# Antibody Fv design against the LytS GAF domain

Target, the GAF domain of sensor protein LytS from Streptococcus agalactiae serotype III: LTPQSARSVCEIIKRHTNFDAVGLTDRSNVLAHIGVGHDHHIAGQPVKTDLSKSVIFDGEPRIAQDKAAISCPDHNCQLNSAIVVPLKINDKTVGALKMYFAGDKTMSEVEENLVLGLAQIFSGQ

Starting Fv: VH: QVQLVQSGAEVKKPGSSVKVSCKASGGYFIFQTISWVRQAPGQGLEYLGWIRFSYGTTKYNEKFKGRVTITADKSTSTAYMELSSLRSEDTAVYYCARLISLIVSPESNPDYWGQGTMVTVSS VL: DVVMTQSPLSLPVTLGQPASISCRSSQSLLYDYYGESLYWFQQRPGQSPRRLIYKASFRDSGVPDRFSGSGSGTDFTLKISRVEAEDVGVYYCMQDLRMQITFGQGTKLEIK

Predicted starting complex, target first:
């Protein structure tokens, strides 16, 4: 994925879902971030949150249910929940797909299944 | 709130099999991991394996590989542990538990344990 | 496999006195960005186990502050500053490195 193609993919996902933000990373850097937090999740900058770093490190998905668990360093961040899933090629983590809600929204089982399906598509599965 | 409810006590003969159920409620089921742990009378805790509902991923304690099968039914939110070729030393309380959590929090995300299922293997 | 070794296995303690339980792992438990993959559990007589400490040193909600965990790498300690009657039971360390669980043998805490 290039940053340009990553942005287009995130825009399509954001448009067709109720997520307040959608992001993609490679192992080191943000490739795209659309929606809430776009002013401090900047394409080309390093992955900043321990949430995303841990997913990249061990290849296991993670769910954050509050702002503290997201671990965004920006105090003004309005994101309240997240699901972060690894993107894998040949069982190796090459990046992460990130979906967020702001406000009082919570993720449903339908949204969890959607995130899993999208991660499989991006991983060539 | 997360709850884990297990099937009732069982008495089995050597050489047979037992299947214990664990119905889970609450939380994010698809990414949840159900672990199975047993405890023989007067003995310590012994891990058997776990299952994650997403993709049906399992991991087993090598000691029990070949005798234990862990499965799940997402439609009923129920995990199952089957132990075959039972011996008297398999007499134990069998617990299901949510010990490995994919929910990240700076504050505690507590463990949850079922009530335990006594399995007695006797001739 | 990661081997977890507890000492002592039996710990008689006078009420109000401190208690200390050691847990050693066969390999380093520092694995993820969230710290040590080491946990302490309490099992009171006749009950299911209950987690007291996660990530080696953090108390779970509702756990009295007389319980503390410390250590890193391969050497970990659970301390009870002043033992109370309700603390009777068996204490286990556990690790979950690489999503594989191993328990220590358990330490039976008894009141003298």
């Amino acid at each position: 994925l290039t940053p340009q193609s990553a942005r287009s993919v995130c825009e399509i996902i954001k448009r067709h879902t109720n997520f307040d933000a959608v992001g993609l990373t490679d192992r080191s850097n943000v490739l795209a971030h659309i929606g809430v937090g776009h002013d401090h999740h900047i394409a080309g900058q390093p992955v900043k949150t321990d949430l995303s770093k841990s997913v990249i490190f061990d290849g296991e998905p993670r769910i954050a249910q509050d702002k503290a668990a997201i671990s965004c360093p920006d105090h003004n961040c309005q994101l309240n929940s997240a699901i972060v899933v690894p993107l894998k090629i040949n069982d190796k983590t090459v990046g992460a797909l990130k979906m967020y809600f702001a406000g009082d929204k919570t993720m449903s089982e339908v949204e969890e299944n959607l995130v899993l399906g999208l991660a499989q598509i991006f991983s060539g599965q | 709130q997360v709850q884990l409810v297990q099937s009732g006590a069982e008495v089995k003969k050597p050489g047979s099999s037992v299947k214990v159920s664990c119905k889970a409620s609450g939380g994010y089921f698809i990414f949840q991991t159900i672990s199975w742990v047993r405890q023989a009378p007067g003995q310590g805790l012994e891990y058997l394996g776990w299952i994650r509902f997403s993709y049906g991923t399992t991991k087993y304690n090598e000691k029990f590989k070949g005798r234990v099968t862990i499965t799940a039914d997402k439609s009923t939110s129920t995990a199952y542990m089957e132990l075959s070729s039972l011996r008297s030393e398999d007499t134990a309380v069998y617990y299901c538990a949510r010990l490995i959590s994919l929910i990240v929090s700076p504050e505690s995300n507590p463990d949850y344990w079922g009530q335990g299922t006594m399995v007695t293997v006797s001739s | 496999d990661v081997v977890m070794t507890q000492s002592p296995l039996s710990l008689p303690v006078t009420l109000g006195q401190p208690a200390s339980i050691s847990c050693r792992s066969s390999q380093s438990l520092l694995y993820d960005y969230y710290g040590e993959s080491l946990y302490w559990f309490q099992q009171r007589p006749g009950q299911s186990p209950r987690r007291l400490i996660y990530k080696a040193s953090f108390r779970d909600s509702g756990v009295p502050d007389r319980f503390s965990g410390s250590g890193s790498g391969t050497d970990f300690t659970l301390k009870i500053s002043r033992v109370e009657a309700e603390d009777v039971g068996v204490y286990y360390c556990m690790q979950d490195l690489r999503m594989q669980i191993t328990f220590g043998q358990g330490t039976k805490l008894e009141i003298k």

The site centred on a target strand, Arg62 to Ala64, and its adjoining loops. On one side lay a helix bearing Asp50, Lys53, Ser54 and Phe57, and on the other a helix bearing Glu109, Glu112, Leu116 and Gln120.

Every structure and outcome here was computed, with nothing measured in a lab. Numbering is sequential along each chain. Binder residues are marked VH or VL, and unmarked residues are the target's.

## 1. VH positions 30, 31 and 54

Changing VH Ile30 to Leu, VH Phe31 to Arg and VH Ser54 to Glu weakened the modelled interaction. VH Phe31 had rested in a largely hydrophobic patch including Pro61, Ile63, Ile83 and Val85. A charge may suit that patch poorly, but the variant could not be placed reliably and no change was isolated.

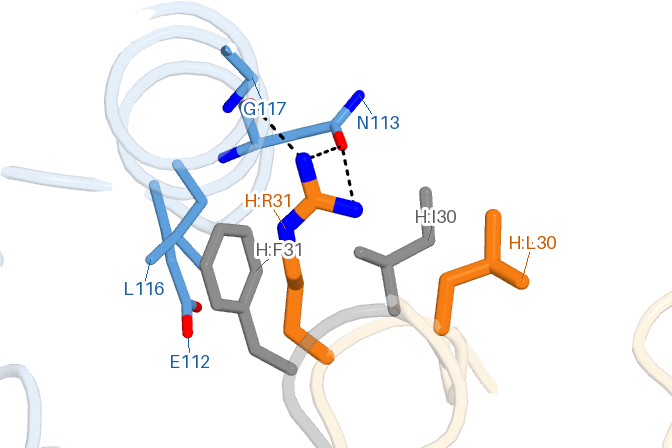
VH Phe31 to Arg and VH Ile30 to Leu near Glu112 and Leu116, with the old binder overlaid on the new pose (old side chains gray, new orange, target blue). Each close-up shows one of several predicted models, with close polar atoms joined by dashes; the description keeps to bonds found in a majority of the models.

## 2. VH position 52

VH Arg52 to Tyr was predicted to stabilize the complex, and this variant replaced the start as the working design. The CDR-H2 residue traded a salt bridge with Glu60 for packing against Pro61 and Leu116 and a hydrogen bond to Glu112. A ring tipped with a hydroxyl plausibly suited this mixed surface.

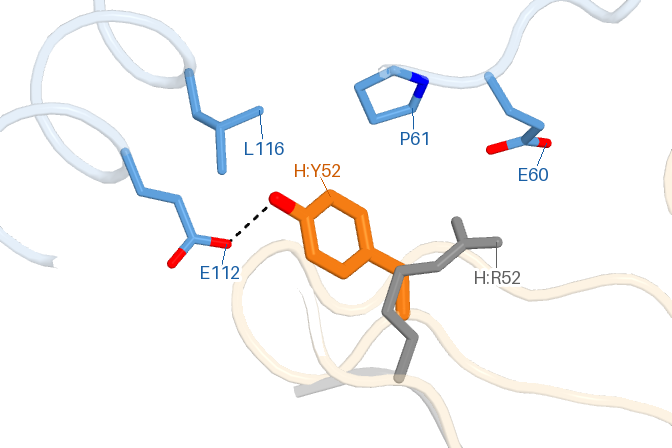
VH Arg52 to Tyr, with Glu60, Pro61, Glu112 and Leu116.

## 3. VH positions 102 and 106, VL position 33

Together, VH Leu102 to Phe, VH Pro106 to Ala and VL Tyr33 to Phe scored about level and were not kept. VH Phe102 preserved the backbone hydrogen bond with Ile63 and reached Pro61, while VH position 106 still only grazed Asp66. VL Phe33 covered Asp50, Lys53 and Ser54 as before, suggesting the hydroxyl was dispensable.

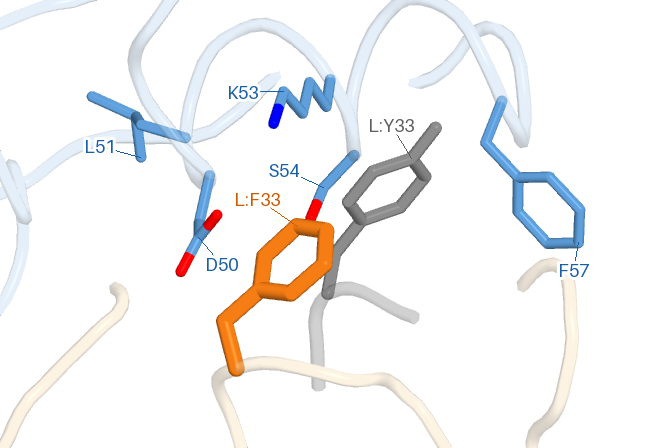
VL Tyr33 to Phe, with Asp50, Lys53, Ser54 and Phe57.

## 4. VH positions 31, 50 and 102

The variant with VH Phe31 to Trp, VH Trp50 to His and VH Leu102 to Gln was probably inferior by the score. VH Trp31 reached Met107 and Ser108 instead of Ile83, and VH His50 lost contact with Glu60. VH Gln102 kept its backbone bond. Nearby, VH Tyr52 switched its hydrogen bond from Glu112 to Glu60, leaving several possible causes.

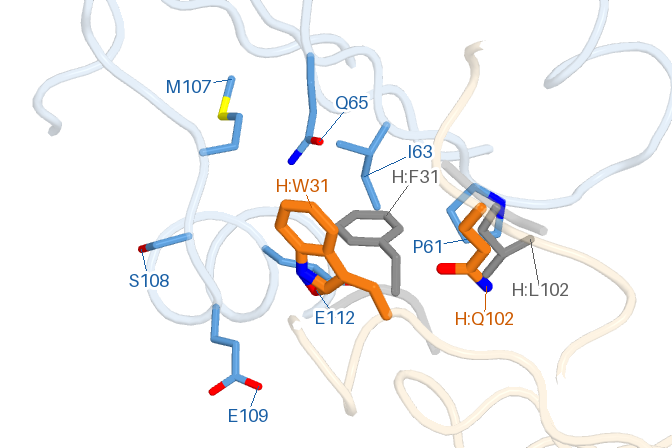
VH Phe31 to Trp and VH Leu102 to Gln, with Ile63, Met107 and Glu112.

## 5. VL position 98

VL Arg98 to Trp was predicted to be tolerated, without gain, and was left out. Both side chains lay against Phe57, so the aromatic ring apparently offered little beyond what arginine already supplied from CDR-L3.

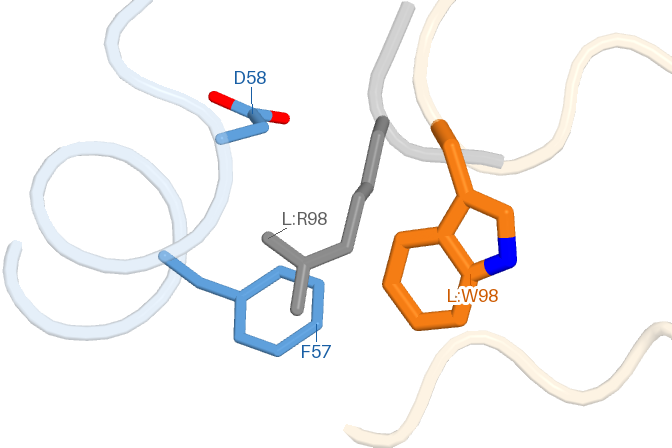
VL Arg98 to Trp, with Phe57 and Asp58.

## 6. VH position 50

VH Trp50 to Lys was predicted to be damaging. The tryptophan had leaned on Glu60, and although lysine could in principle pair with that acid, no dependable binding geometry emerged. The ring's bulk may matter more here than complementary charge.

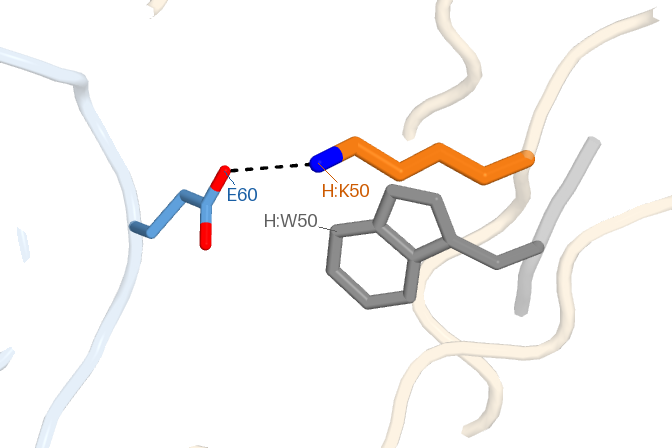
VH Trp50 to Lys, with Glu60.

## 7. VH positions 52 and 55

With VH Tyr52 to Arg and VH Tyr55 to Phe, the modelled interaction became much weaker. Both tyrosines had touched Leu116, and VH Tyr55 also met Gln120. The new arrangement was too uncertain to interpret. The reversion alone would merely have restored the starting design, so the size of the drop hinted at a role for the VH Tyr55 hydroxyl.

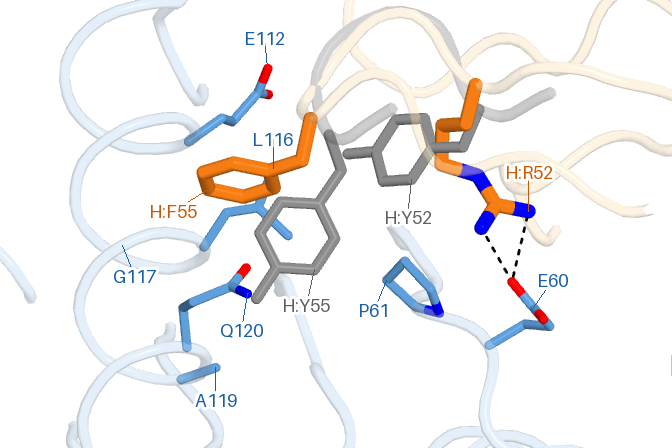
VH Tyr52 to Arg and VH Tyr55 to Phe, with Glu60, Leu116 and Gln120.

## 8. VH position 30

VH Ile30 to Asn made little predicted difference and was not adopted. The CDR-H1 residue gave up Met107 and Ser108, kept Glu109 and hydrogen-bonded to Glu112. The polar gain may have offset the lost packing.

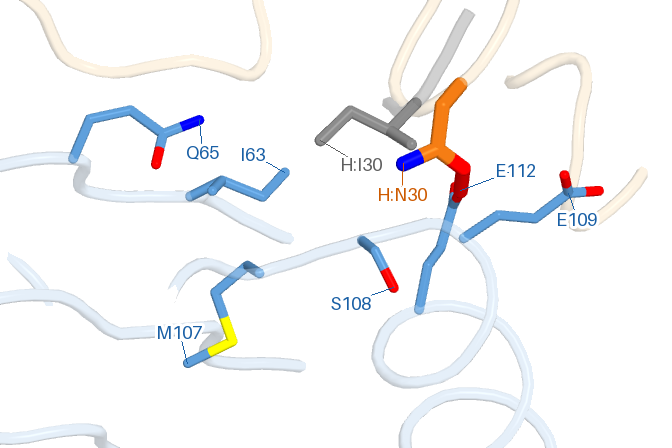
VH Ile30 to Asn, with Met107, Ser108, Glu109 and Glu112.

## 9. VH positions 52 and 106, VL position 33

Combining VH Tyr52 to Arg, VH Pro106 to Ser and VL Tyr33 to Phe made the modelled interaction much stronger, and all three entered the working design. VH Arg52 regained its salt bridge with Glu60, and VL Phe33 lay along Lys53, Ser54 and Phe57.

Where proline had only brushed Asp66, VH Ser106 hydrogen-bonded to it through both backbone and side chain. VH Val104 also added a backbone bond with Gln65. Serine supplies the amide hydrogen and flexibility that proline lacks, which may have let CDR-H3 pair further along the target strand, though no variant isolated this change.

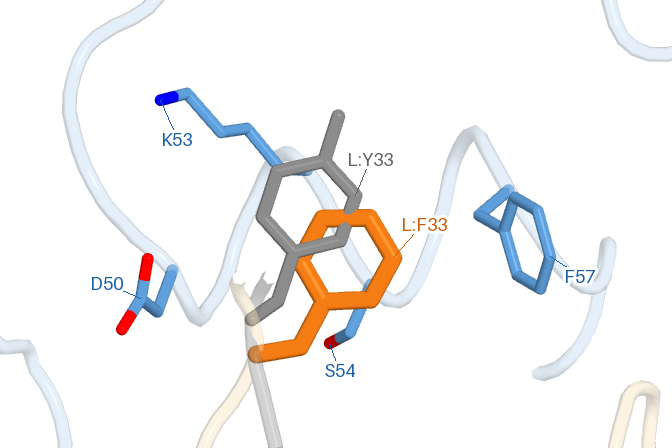
VL Tyr33 to Phe, with Lys53, Ser54 and Phe57.

## 10. VH positions 52 and 104

VH Arg52 to Gln with VH Val104 to Ile was predicted to destabilize the complex. VH Ile104 reproduced valine's backbone bonds and its contacts with Arg62 and Ala69, whereas VH Gln52 scarcely reached Glu60 or Pro61. The lost salt bridge and packing seemed the likelier cause, although the changes were not separated.

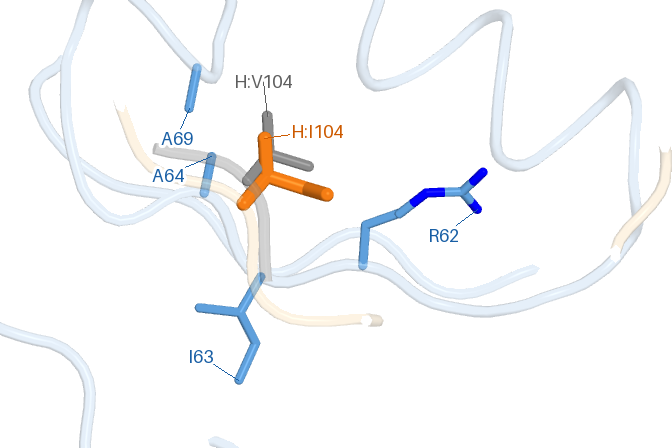
VH Val104 to Ile, with Arg62, Ile63 and Ala69.

## 11. VH positions 28 and 104

Changing VH Tyr28 to Thr and VH Val104 to Glu was neutral by the score, and neither was retained. VH Glu104 kept the backbone pairing and replaced nonpolar packing with a salt bridge to Arg62. Meanwhile Glu109 lost both its contact with VH position 28 and its salt bridge to framework VH Lys74. Gains and losses may have cancelled.

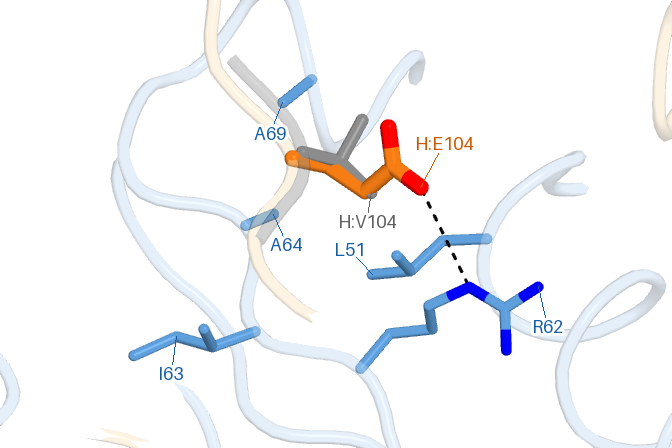
VH Val104 to Glu, with Arg62, Ile63 and Ala69.

## 12. VH position 103

VH Ile103 to Val left the modelled interaction about the same, so the working design stood. The shorter side chain still touched Ile63 and Gln65, suggesting that the extra methyl group contributed little.

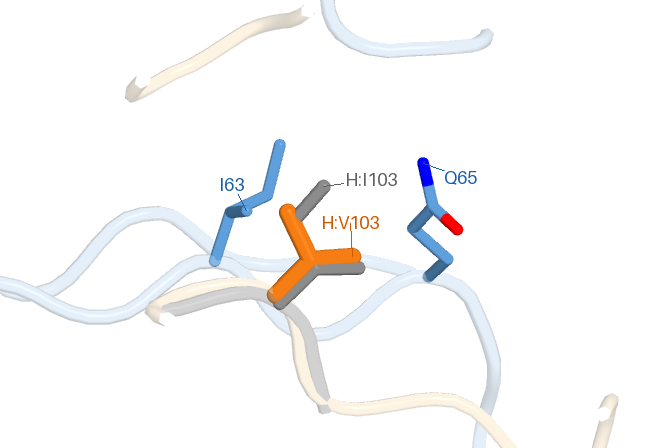
VH Ile103 to Val, with Ile63 and Gln65.

## 13. VH position 28, VL position 34

VH Tyr28 to His plus VL Tyr34 to Met was predicted to be tolerated but was not carried forward. VH His28 exchanged packing on Glu109 for a hydrogen bond to Glu112. VL Met34 moved to Phe57, giving up tyrosine's hydrogen bonds to the Leu51 and Ala69 backbone. The contacts did not clearly explain why this cost so little.

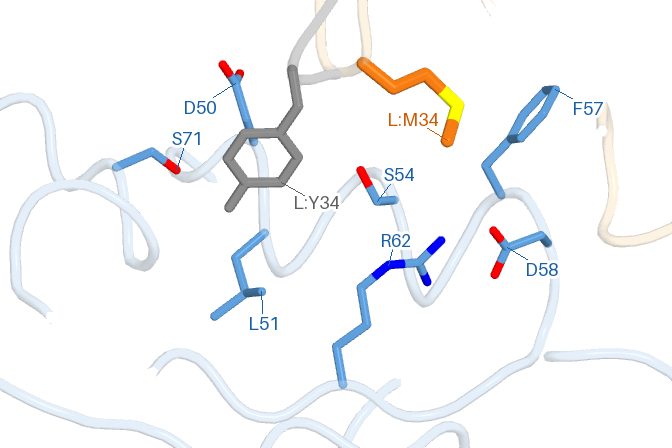
VL Tyr34 to Met, with Asp50, Leu51 and Phe57.

## 14. VH position 102

On its own, VH Leu102 to Phe was inferior by the score. It kept both the Pro61 contact and the Ile63 backbone bond, but VH Phe31 lost Arg62 and Ile63. The larger ring may have disturbed CDR-H1. Any such penalty seemed to depend on context, since variant 3 carried this change without a net loss.

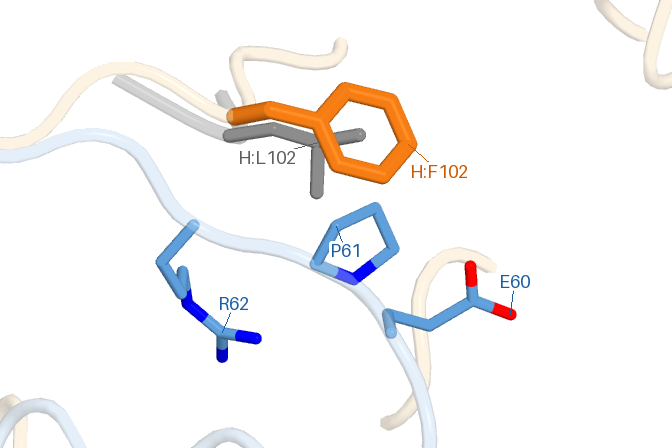
VH Leu102 to Phe, with Glu60, Pro61 and Arg62.

## 15. VH position 28

VH Tyr28 to Asn gave a weaker modelled interaction. Tyrosine had rested against Glu109, while asparagine found no lasting partner. That loss may explain the result if it was compensated in the earlier variants, where threonine came with VH Glu104 and histidine bonded to Glu112.

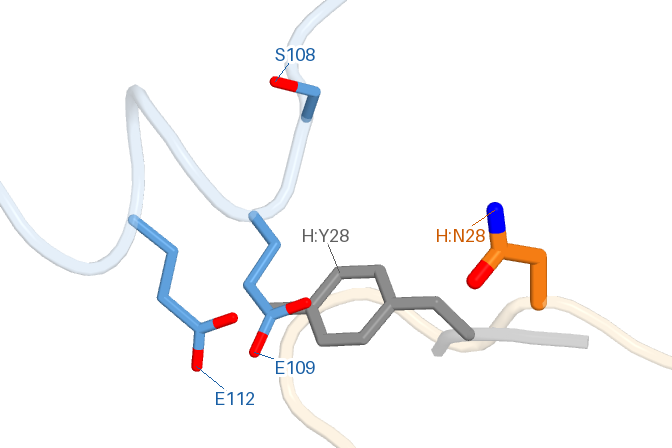
VH Tyr28 to Asn, with Ser108, Glu109 and Glu112.

## 16. VH position 59

VH Lys59 to Asn was predicted to be severely damaging. The lysine had only skirted Asp58 and Glu60, and asparagine made no consistent contact, so direct contacts did not account for the size of the effect. Longer-range attraction to these acids may have mattered. CDR-H1 also loosened, with VH Ile30 leaving Ile63 and Ser108.

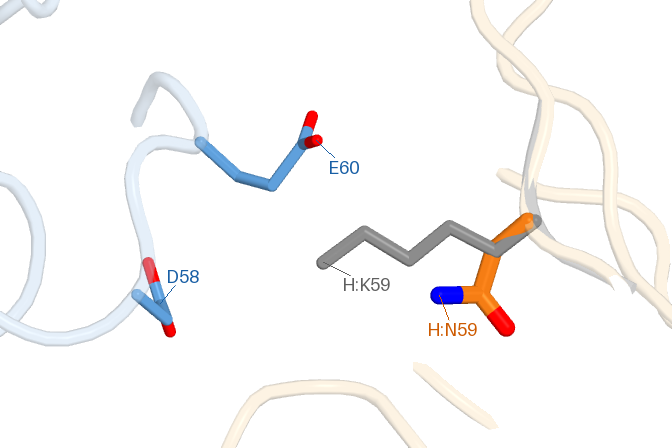
VH Lys59 to Asn, with Asp58 and Glu60.

## 17. VH positions 31 and 103

VH Phe31 to Leu with VH Ile103 to Val was predicted to be advantageous, and both joined the working design. VH Leu31 kept Pro61, Arg62, Ile63 and its backbone hydrogen bond to Glu112, but no longer reached Ile83 or Leu116. VH Val103 touched only Gln65. Since valine alone had been neutral in variant 12, the gain likely came from leucine or the pairing. A smaller hydrophobe may fit more easily, though the contacts did not establish this.

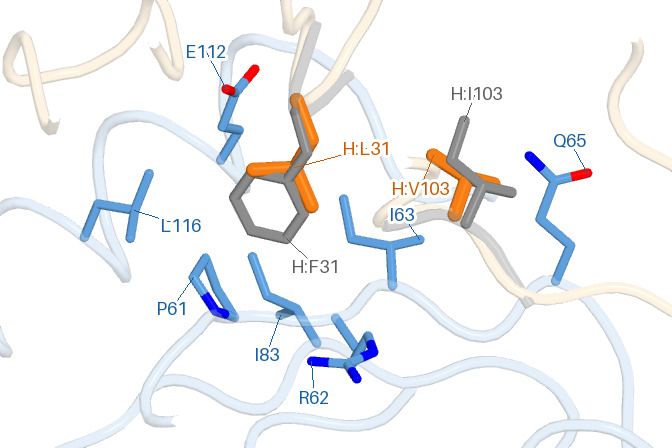
VH Phe31 to Leu and VH Ile103 to Val, with Pro61, Ile63, Gln65 and Glu112.

## The resulting design

Variant 17 was the best overall and far superior to the start by the score. Its net changes were VH Phe31 to Leu, VH Ile103 to Val, VH Pro106 to Ser and VL Tyr33 to Phe.

Final Fv: VH: QVQLVQSGAEVKKPGSSVKVSCKASGGYFILQTISWVRQAPGQGLEYLGWIRFSYGTTKYNEKFKGRVTITADKSTSTAYMELSSLRSEDTAVYYCARLISLVVSSESNPDYWGQGTMVTVSS VL: DVVMTQSPLSLPVTLGQPASISCRSSQSLLYDFYGESLYWFQQRPGQSPRRLIYKASFRDSGVPDRFSGSGSGTDFTLKISRVEAEDVGVYYCMQDLRMQITFGQGTKLEIK

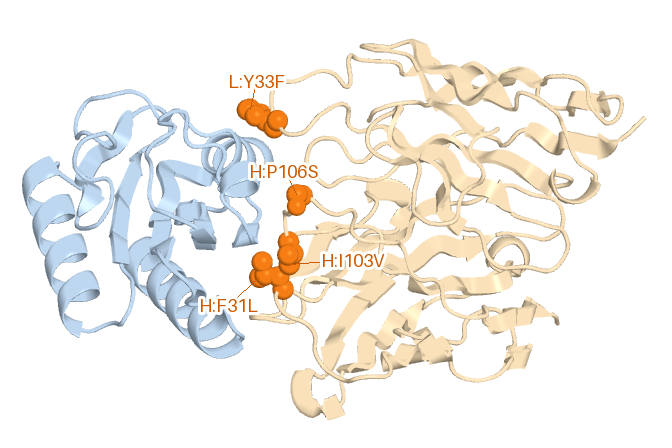
The final complex, with the target pale blue, the binder pale orange and side chains that differ from the start as orange spheres.

## What this target wants from a binder

The predictions favored a CDR-H3 whose backbone paired with Ile63 and Gln65 through VH positions 102 and 104, followed by a small polar residue, VH Ser106, at Asp66. Beside it, they favored a medium-sized hydrophobe at VH position 31 against Pro61 and Ile63.

Positive side chains faced the target's acids in the best model: VH Arg52 at Glu60 and VH Lys74 at Glu109, with VH Lys59 worth keeping despite its slight contact. Aromatics covered the flanks, with VH Tyr28 at Glu109, VH Trp50 at Glu60, VH Tyr55 at Leu116 and Gln120, and the CDR-L1 rings along the helix from Asp50 to Phe57.

Single changes argued against asparagine at VH positions 28 and 59, lysine at VH position 50 and, in the later design, phenylalanine at VH position 102. Combined changes cast less certain doubt on arginine or tryptophan at VH position 31, glutamine at VH position 52 and phenylalanine at VH position 55.